The target was an EfeO-type cupredoxin-like domain-containing protein from Rheinheimera.

Target sequence: MSLALPVLAEPALFELQIKDHLFHPSVLYVPAGEKIKLQVLNQDPSPEEFESFSLNREKVILGNGKATLFIGPLQPGRYHFFGEYNPDSAQGVLIALPEAQWQQRRADNAN

Starting antibody Fv, numbered sequentially along each chain: VH: QVQLVQSGAEVKKPGASVKVSCKAFGYTFTKHYIHWVRQAPGQGLEWVGWITPAVGRANYAQKFQGRVTMTRDTSISTAYMELSRLRSDDTAVYYCARRQKLMRPLLIWGQGTMVTVSS VL: DIQMTQSPSSVSASVGDRVTIACRASESIDGAVNWYQQRPGKAPQLLIYAASNLQSGVPSRFSGSGSGTDFTLTINSLQPEDFATYYCQQAGGSLFTFGGGTKLEIK

Predicted starting complex, target first:
Amino acid sequence: MSLALPVLAEPALFELQIKDHLFHPSVLYVPAGEKIKLQVLNQDPSPEEFESFSLNREKVILGNGKATLFIGPLQPGRYHFFGEYNPDSAQGVLIALPEAQWQQRRADNAN
Amino acid sequence: QVQLVQSGAEVKKPGASVKVSCKAFGYTFTKHYIHWVRQAPGQGLEWVGWITPAVGRANYAQKFQGRVTMTRDTSISTAYMELSRLRSDDTAVYYCARRQKLMRPLLIWGQGTMVTVSS
Amino acid sequence: DIQMTQSPSSVSASVGDRVTIACRASESIDGAVNWYQQRPGKAPQLLIYAASNLQSGVPSRFSGSGSGTDFTLTINSLQPEDFATYYCQQAGGSLFTFGGGTKLEIK
């Protein structure tokens, strides 16, 4: 009987862009139950701040800059986020999917 | 050791402006938002707005748009709130408060500055 | 701006009583509600943050609960030093809003 050592997995990478004071995408799907890496790329010349109460994260992204956030492991659910400097336009939601739904989504996107 | 110290009481006439200062001690001034909250005598707390000292961006409650300006001088770790075109119902104690980074409560408060507007 | 409706506006209670103060947000705020105590002539002091977390140094007779739009502050076994005005405050968006306050008078 062989024991396979667990492979040290780096967090799955997800990307958000800021342009014209909007998040792209405004709905971001991620796996529940594991740590993820979120890169926020600011394509506006003005600064912005990624803010989320439910994720308990805040991060300033300088104009034309980028920032990295580590999030989770999350329970399945919806996690709102917004741009603190432009809250009327910069809105989004991160949806953490249960394992089965996440695997189905990945299978669908690969085809 | 962390504290906010505000400027002294002001007496103003209607139509004037007032500028209240809030000097920060015991922390890195540019790392935390400063909020302003006022309280008229016998009344509740009223949020006025915030400033982020690092970049100087401010955001105001709708009621104060066009009359309030928040600024800062990072070289002396001091935030300012200026209220223009004063009227008698602007008579209040004006507080500054530091927002905590996580969960966003206002934990550290200045002692308050009484602004009295009377003819 | 998100409105915060706080009730009651005042309450009179005896030492040892259980007091509950309610706060309703005009829209869902993901549990981003803070509670403050203000004694006469003093700046407000934080009691509860993020709906249910007790601030360091606050007596355990204070507790908070709620989610979505409905939040409560509870004081178990009221003490004479709890005479004060209490405020809820939403912190779920870029603009903050206080409730109207609840004056607690000790009989």

All structures and binding effects described here were computed and would need confirmation by experiment.

The first candidate, heavy-chain M103H, was predicted to weaken binding greatly relative to the starting design. The methionine, in CDR-H3, had rested against target F53, whereas the histidine variant could not be placed reliably on the target. A flexible, nonpolar side chain may have suited this aromatic surface better than a rigid, more polar ring.

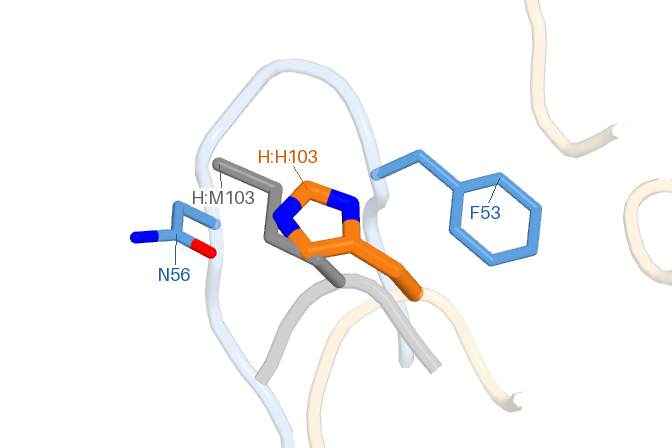
Heavy-chain M103H beside target F53 and N56, with the old side chain in gray, the new one in orange and target residues in blue. In every panel, a dashed line is a polar contact in that particular model; the text counts only contacts that most of the models share.

Computed binding went down with heavy-chain K101V in CDR-H3. The lysine had only grazed target E58, while valine packed against it, and heavy-chain R99 gained a salt bridge to the same glutamate. These added contacts did not explain the decline, although losing a positive charge near an acidic surface may have contributed.

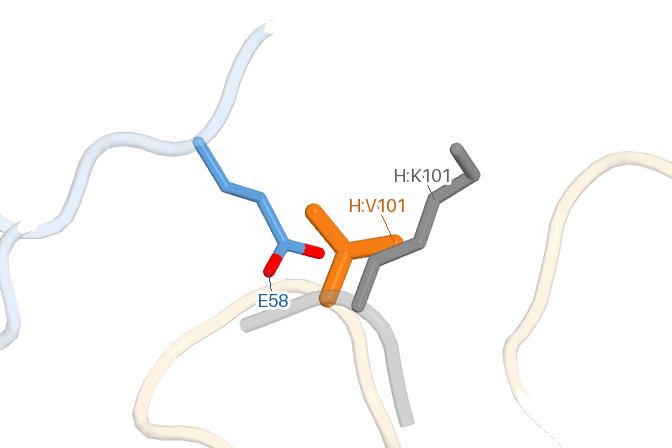
Heavy-chain K101V beside target E58.

Light-chain D30L+A32I, in CDR-L1, was predicted to be strongly deleterious. D30 had made only glancing contact with target F53, S54 and H80, while A32 had sat against F53. The candidate gave no dependable model of the complex, and the effects of its two swaps could not be separated.

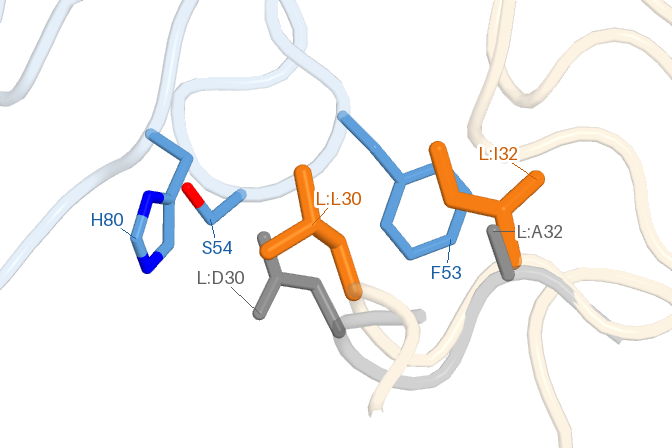
Light-chain D30L+A32I, laid onto the earlier design's pose, with target F53, S54 and H80.

Light-chain A32T was predicted to diminish binding sharply. With threonine replacing the alanine that met target F53, the binding orientation became uncertain. Threonine is only modestly larger, which suggested little tolerance here for branching or added polarity.

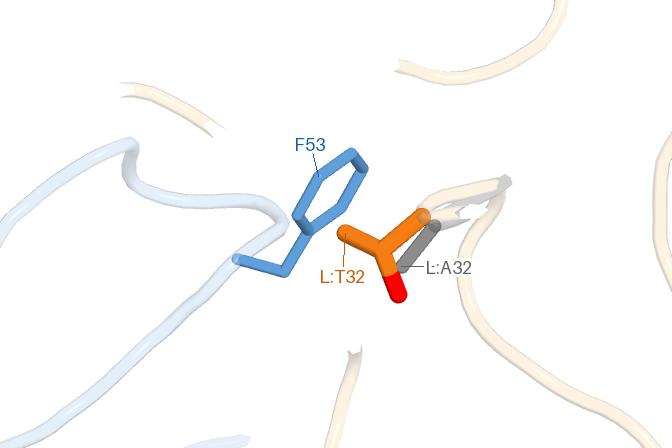
Light-chain A32T, superimposed on the earlier design's pose, with target F53.

With light-chain A32F, computed binding went down steeply. Phenylalanine could in principle have stacked with target F53, but no reliable bound arrangement emerged. Since polar and aromatic replacements alike fared poorly, the simplest inference was that alanine's small size allowed a close approach to F53.

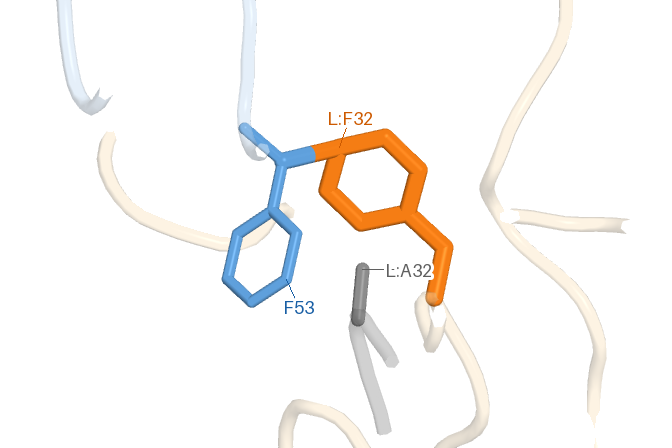
Light-chain A32F next to target F53.

Heavy-chain Y33A, in CDR-H1, was predicted to weaken binding. The tyrosine had hydrogen-bonded to target E49 and lain against E49 and E84, whereas alanine kept no persistent contact. Light-chain S94 also lost a hydrogen bond to target E84. A new one between the heavy-chain L102 backbone and target E58 apparently did not compensate.

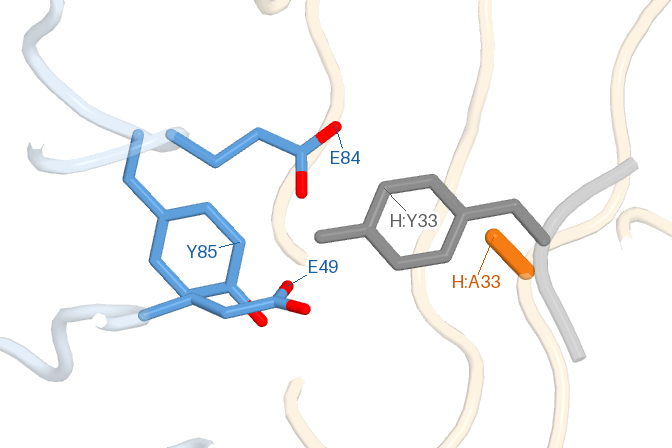
Heavy-chain Y33A with target E49, E84 and Y85.

The CDR-H2 swap heavy-chain R57I was predicted to boost binding greatly. Isoleucine gave up the arginine's hydrogen bond to the backbone of target Y85 but still packed against that residue. Elsewhere, the heavy-chain L102 backbone gained a hydrogen bond to target E58, and light-chain S94 settled against target E84. A compact hydrophobic side chain may have suited the tyrosine ring and let other loops seat better. This candidate replaced the starting design as the best design so far.

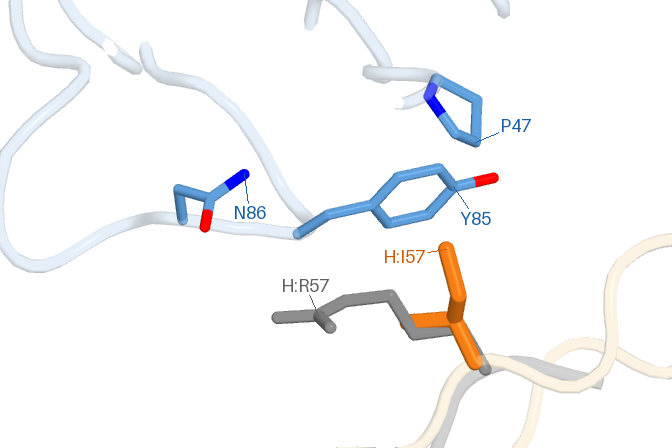
Heavy-chain R57I with target P47, Y85 and N86.

Added to that design, light-chain L95R was predicted to be beneficial. The leucine, in CDR-L3, had made no lasting contact with the target, while arginine formed a salt bridge with target D88. Its length and positive charge probably brought an unused acidic residue within reach. The swap joined heavy-chain R57I in the best design so far.

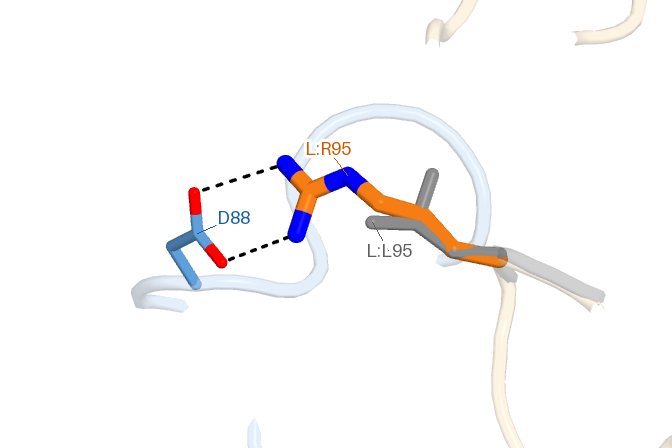
Light-chain L95R beside target D88.

Computed binding went down for heavy-chain W50N+V55W in CDR-H2. The new W55 reached target P47 and L62 as well as Y85, the valine's partner, and hydrogen-bonded to Y85. However, N50 merely brushed target E84, where W50 had packed against E84 and Y85. Light-chain S94 also lost its hydrogen bonds to target E84, and heavy-chain Y33 its packing against target E49. The losses may have outweighed the gains, but neither swap was tested alone.

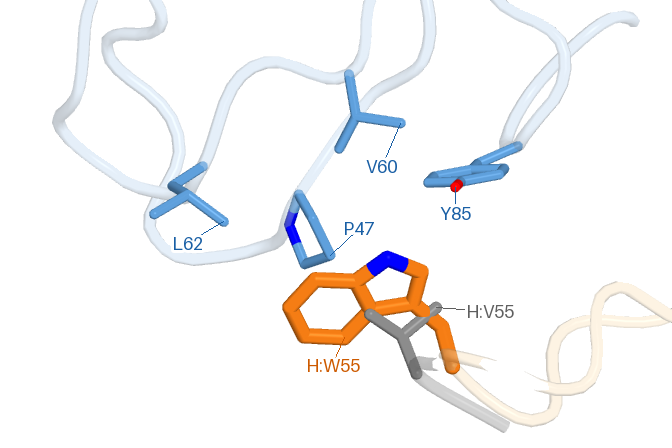
Heavy-chain V55W with target P47, V60, L62 and Y85.

Heavy-chain R99A was predicted to be highly deleterious. It removed the CDR-H3 side chain that had formed a salt bridge with target E84, and the complex could no longer be modelled with confidence. Pairing a positive charge with this glutamate appeared to help anchor the antibody.

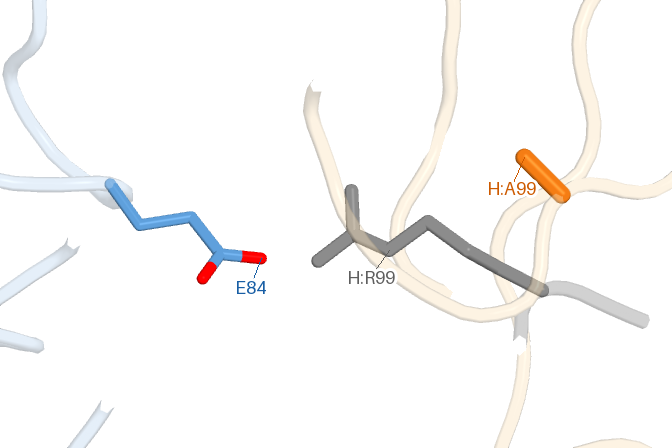
Heavy-chain R99A next to target E84.

The candidate carrying heavy-chain L102G in CDR-H3 was predicted to diminish binding. In the best design so far, the leucine lay against target R57 and E58, and its backbone hydrogen-bonded to E58. Glycine preserved that bond but lost the packing, suggesting that the side chain itself mattered. It may also have made the loop more flexible.

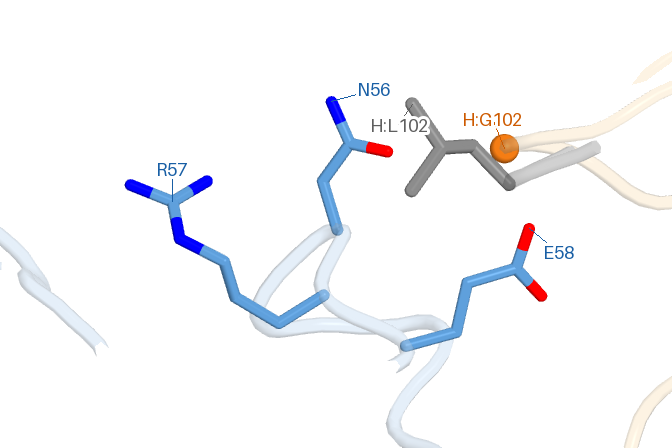
Heavy-chain L102G with target N56, R57 and E58.

Heavy-chain Y33A, now tested on the best design so far with its two retained swaps, was predicted to be deleterious. As before, the tyrosine's contacts with target E49 and E84 disappeared, along with a hydrogen bond from light-chain S94 to E84. The gains elsewhere had apparently not made the tyrosine dispensable.

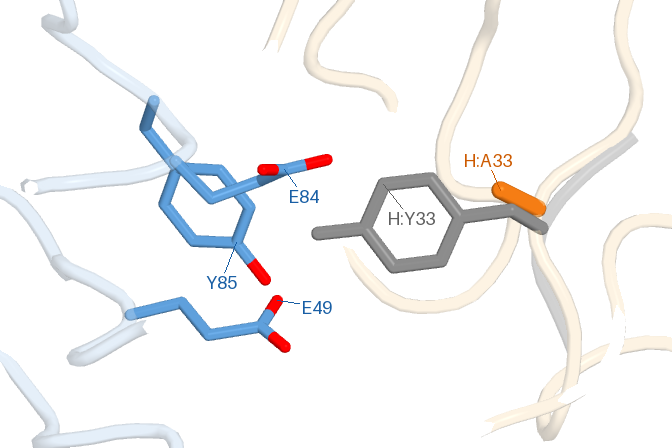
Heavy-chain Y33A beside target E49, E84 and Y85.

Heavy-chain Y33P was predicted to weaken binding. Like alanine, proline held no stable contact with the target. Neither replacement offered an aromatic ring to lie against target E49 and E84 or a hydroxyl to bond with E49, which could account for their similar outcomes.

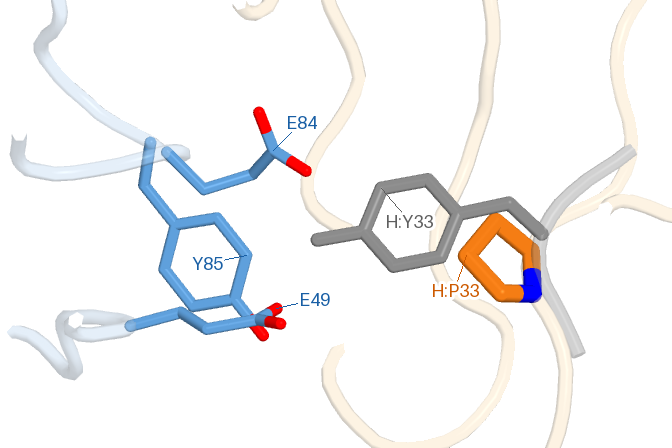
Heavy-chain Y33P with target E49, E84 and Y85.

For heavy-chain R104N + light-chain R95Q, computed binding went down sharply. R104, in CDR-H3, had packed against target E51 and formed salt bridges with E51 and E84, while R95 had paired with target D88. With neutral amides in their place, no trustworthy bound structure was obtained. Lost charge pairing was a likely cause, though the share due to each swap was unresolved.

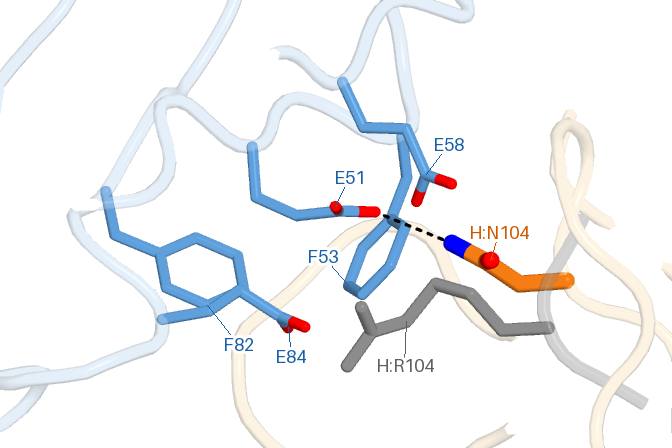
Heavy-chain R104N with target E51, F53, E58, F82 and E84.

Heavy-chain I57V was predicted to be roughly neutral. Valine met target Y85 as isoleucine had, suggesting that either branched hydrophobic side chain could serve here. The best design so far kept its isoleucine.

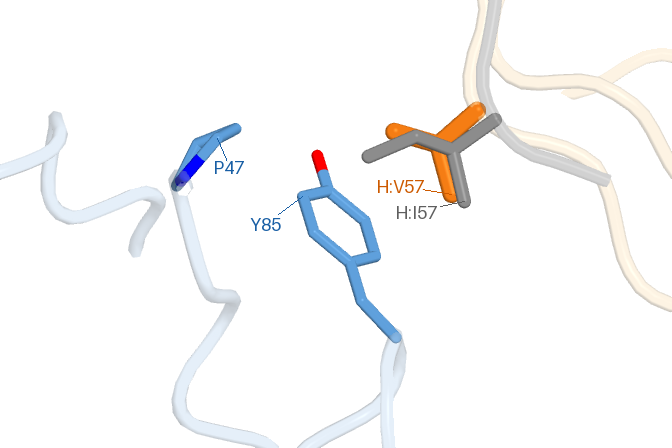
Heavy-chain I57V beside target P47 and Y85.

Heavy-chain R104P was predicted to diminish binding severely. Proline could not reproduce the arginine's salt bridges with target E51 and E84, and the candidate's placement on the target was uncertain. This single swap supported a central role for R104, although proline may have distorted the loop as well as removing the charge.

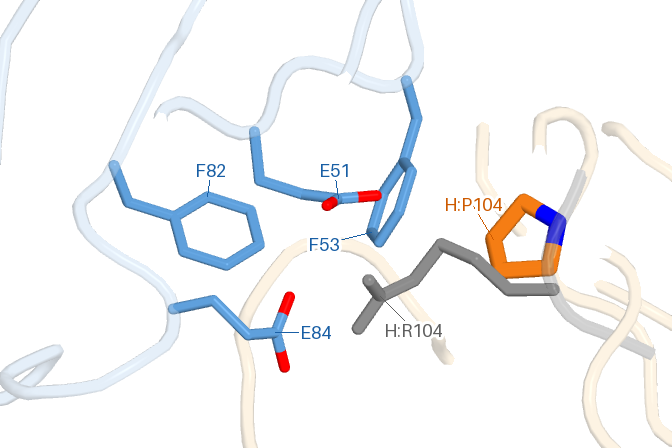
Heavy-chain R104P with target E51, F53, F82 and E84.

Heavy-chain V55L + light-chain G92F was predicted to strengthen binding. In CDR-H2, leucine kept the valine's contact with target Y85 and extended to P47. In CDR-L3, glycine had scarcely reached target F82, whereas phenylalanine packed against target H80. Light-chain D30 also came to rest against target F53. The larger hydrophobic side chains plausibly filled space at the edges of the interface, but neither could be credited separately. Both swaps were kept.

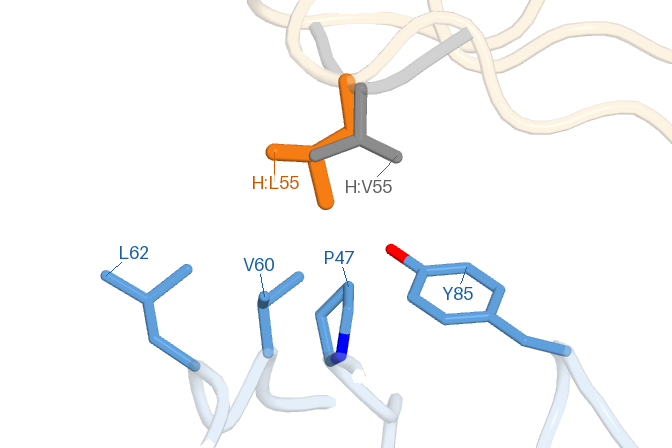
Heavy-chain V55L with target P47, V60, L62 and Y85.

The best design overall combined heavy-chain V55L+R57I with light-chain G92F+L95R. Its computed binding was far better than that of the starting design, and its interface was modelled with confidence.

Final sequence: VH: QVQLVQSGAEVKKPGASVKVSCKAFGYTFTKHYIHWVRQAPGQGLEWVGWITPALGIANYAQKFQGRVTMTRDTSISTAYMELSRLRSDDTAVYYCARRQKLMRPLLIWGQGTMVTVSS VL: DIQMTQSPSSVSASVGDRVTIACRASESIDGAVNWYQQRPGKAPQLLIYAASNLQSGVPSRFSGSGSGTDFTLTINSLQPEDFATYYCQQAFGSRFTFGGGTKLEIK

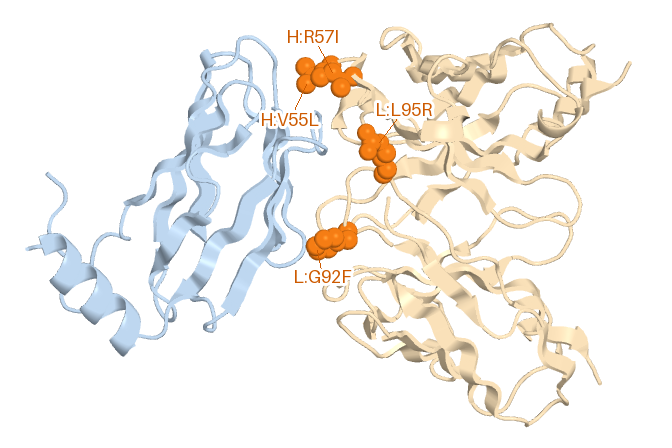
The whole final complex, with the target in pale blue, the antibody in pale orange and side chains that differ from the start as orange spheres.

Taken together, the predictions favored a binder that met this target's acidic residues with arginines: heavy-chain R99 and R104 at target E84, R104 also at target E51, and light-chain R95 at target D88. Around those charges, they favored tyrosine at heavy-chain position 33, with its ring and its hydrogen bond to target E49. Heavy-chain W50 and light-chain S94 added hydrogen bonds to target E84 in the final model, though neither was varied alone.

Nonpolar contacts were favored when sized to the site. Target F53 was best served by methionine at heavy-chain position 103 and a small alanine at light-chain position 32. Target Y85 suited isoleucine or valine at heavy-chain position 57, and heavy-chain L102 supplied useful packing against target R57 and E58. Heavy-chain L55 and light-chain F92, reaching target P47 and H80 respectively, were favored as a pair.

The predictions argued against removing positive charges from CDR-H3, enlarging light-chain A32, placing histidine at heavy-chain position 103, or trimming heavy-chain Y33 or L102. New contacts alone did not ensure better computed binding, and every candidate that gave up an established interaction with target E84 fared worse.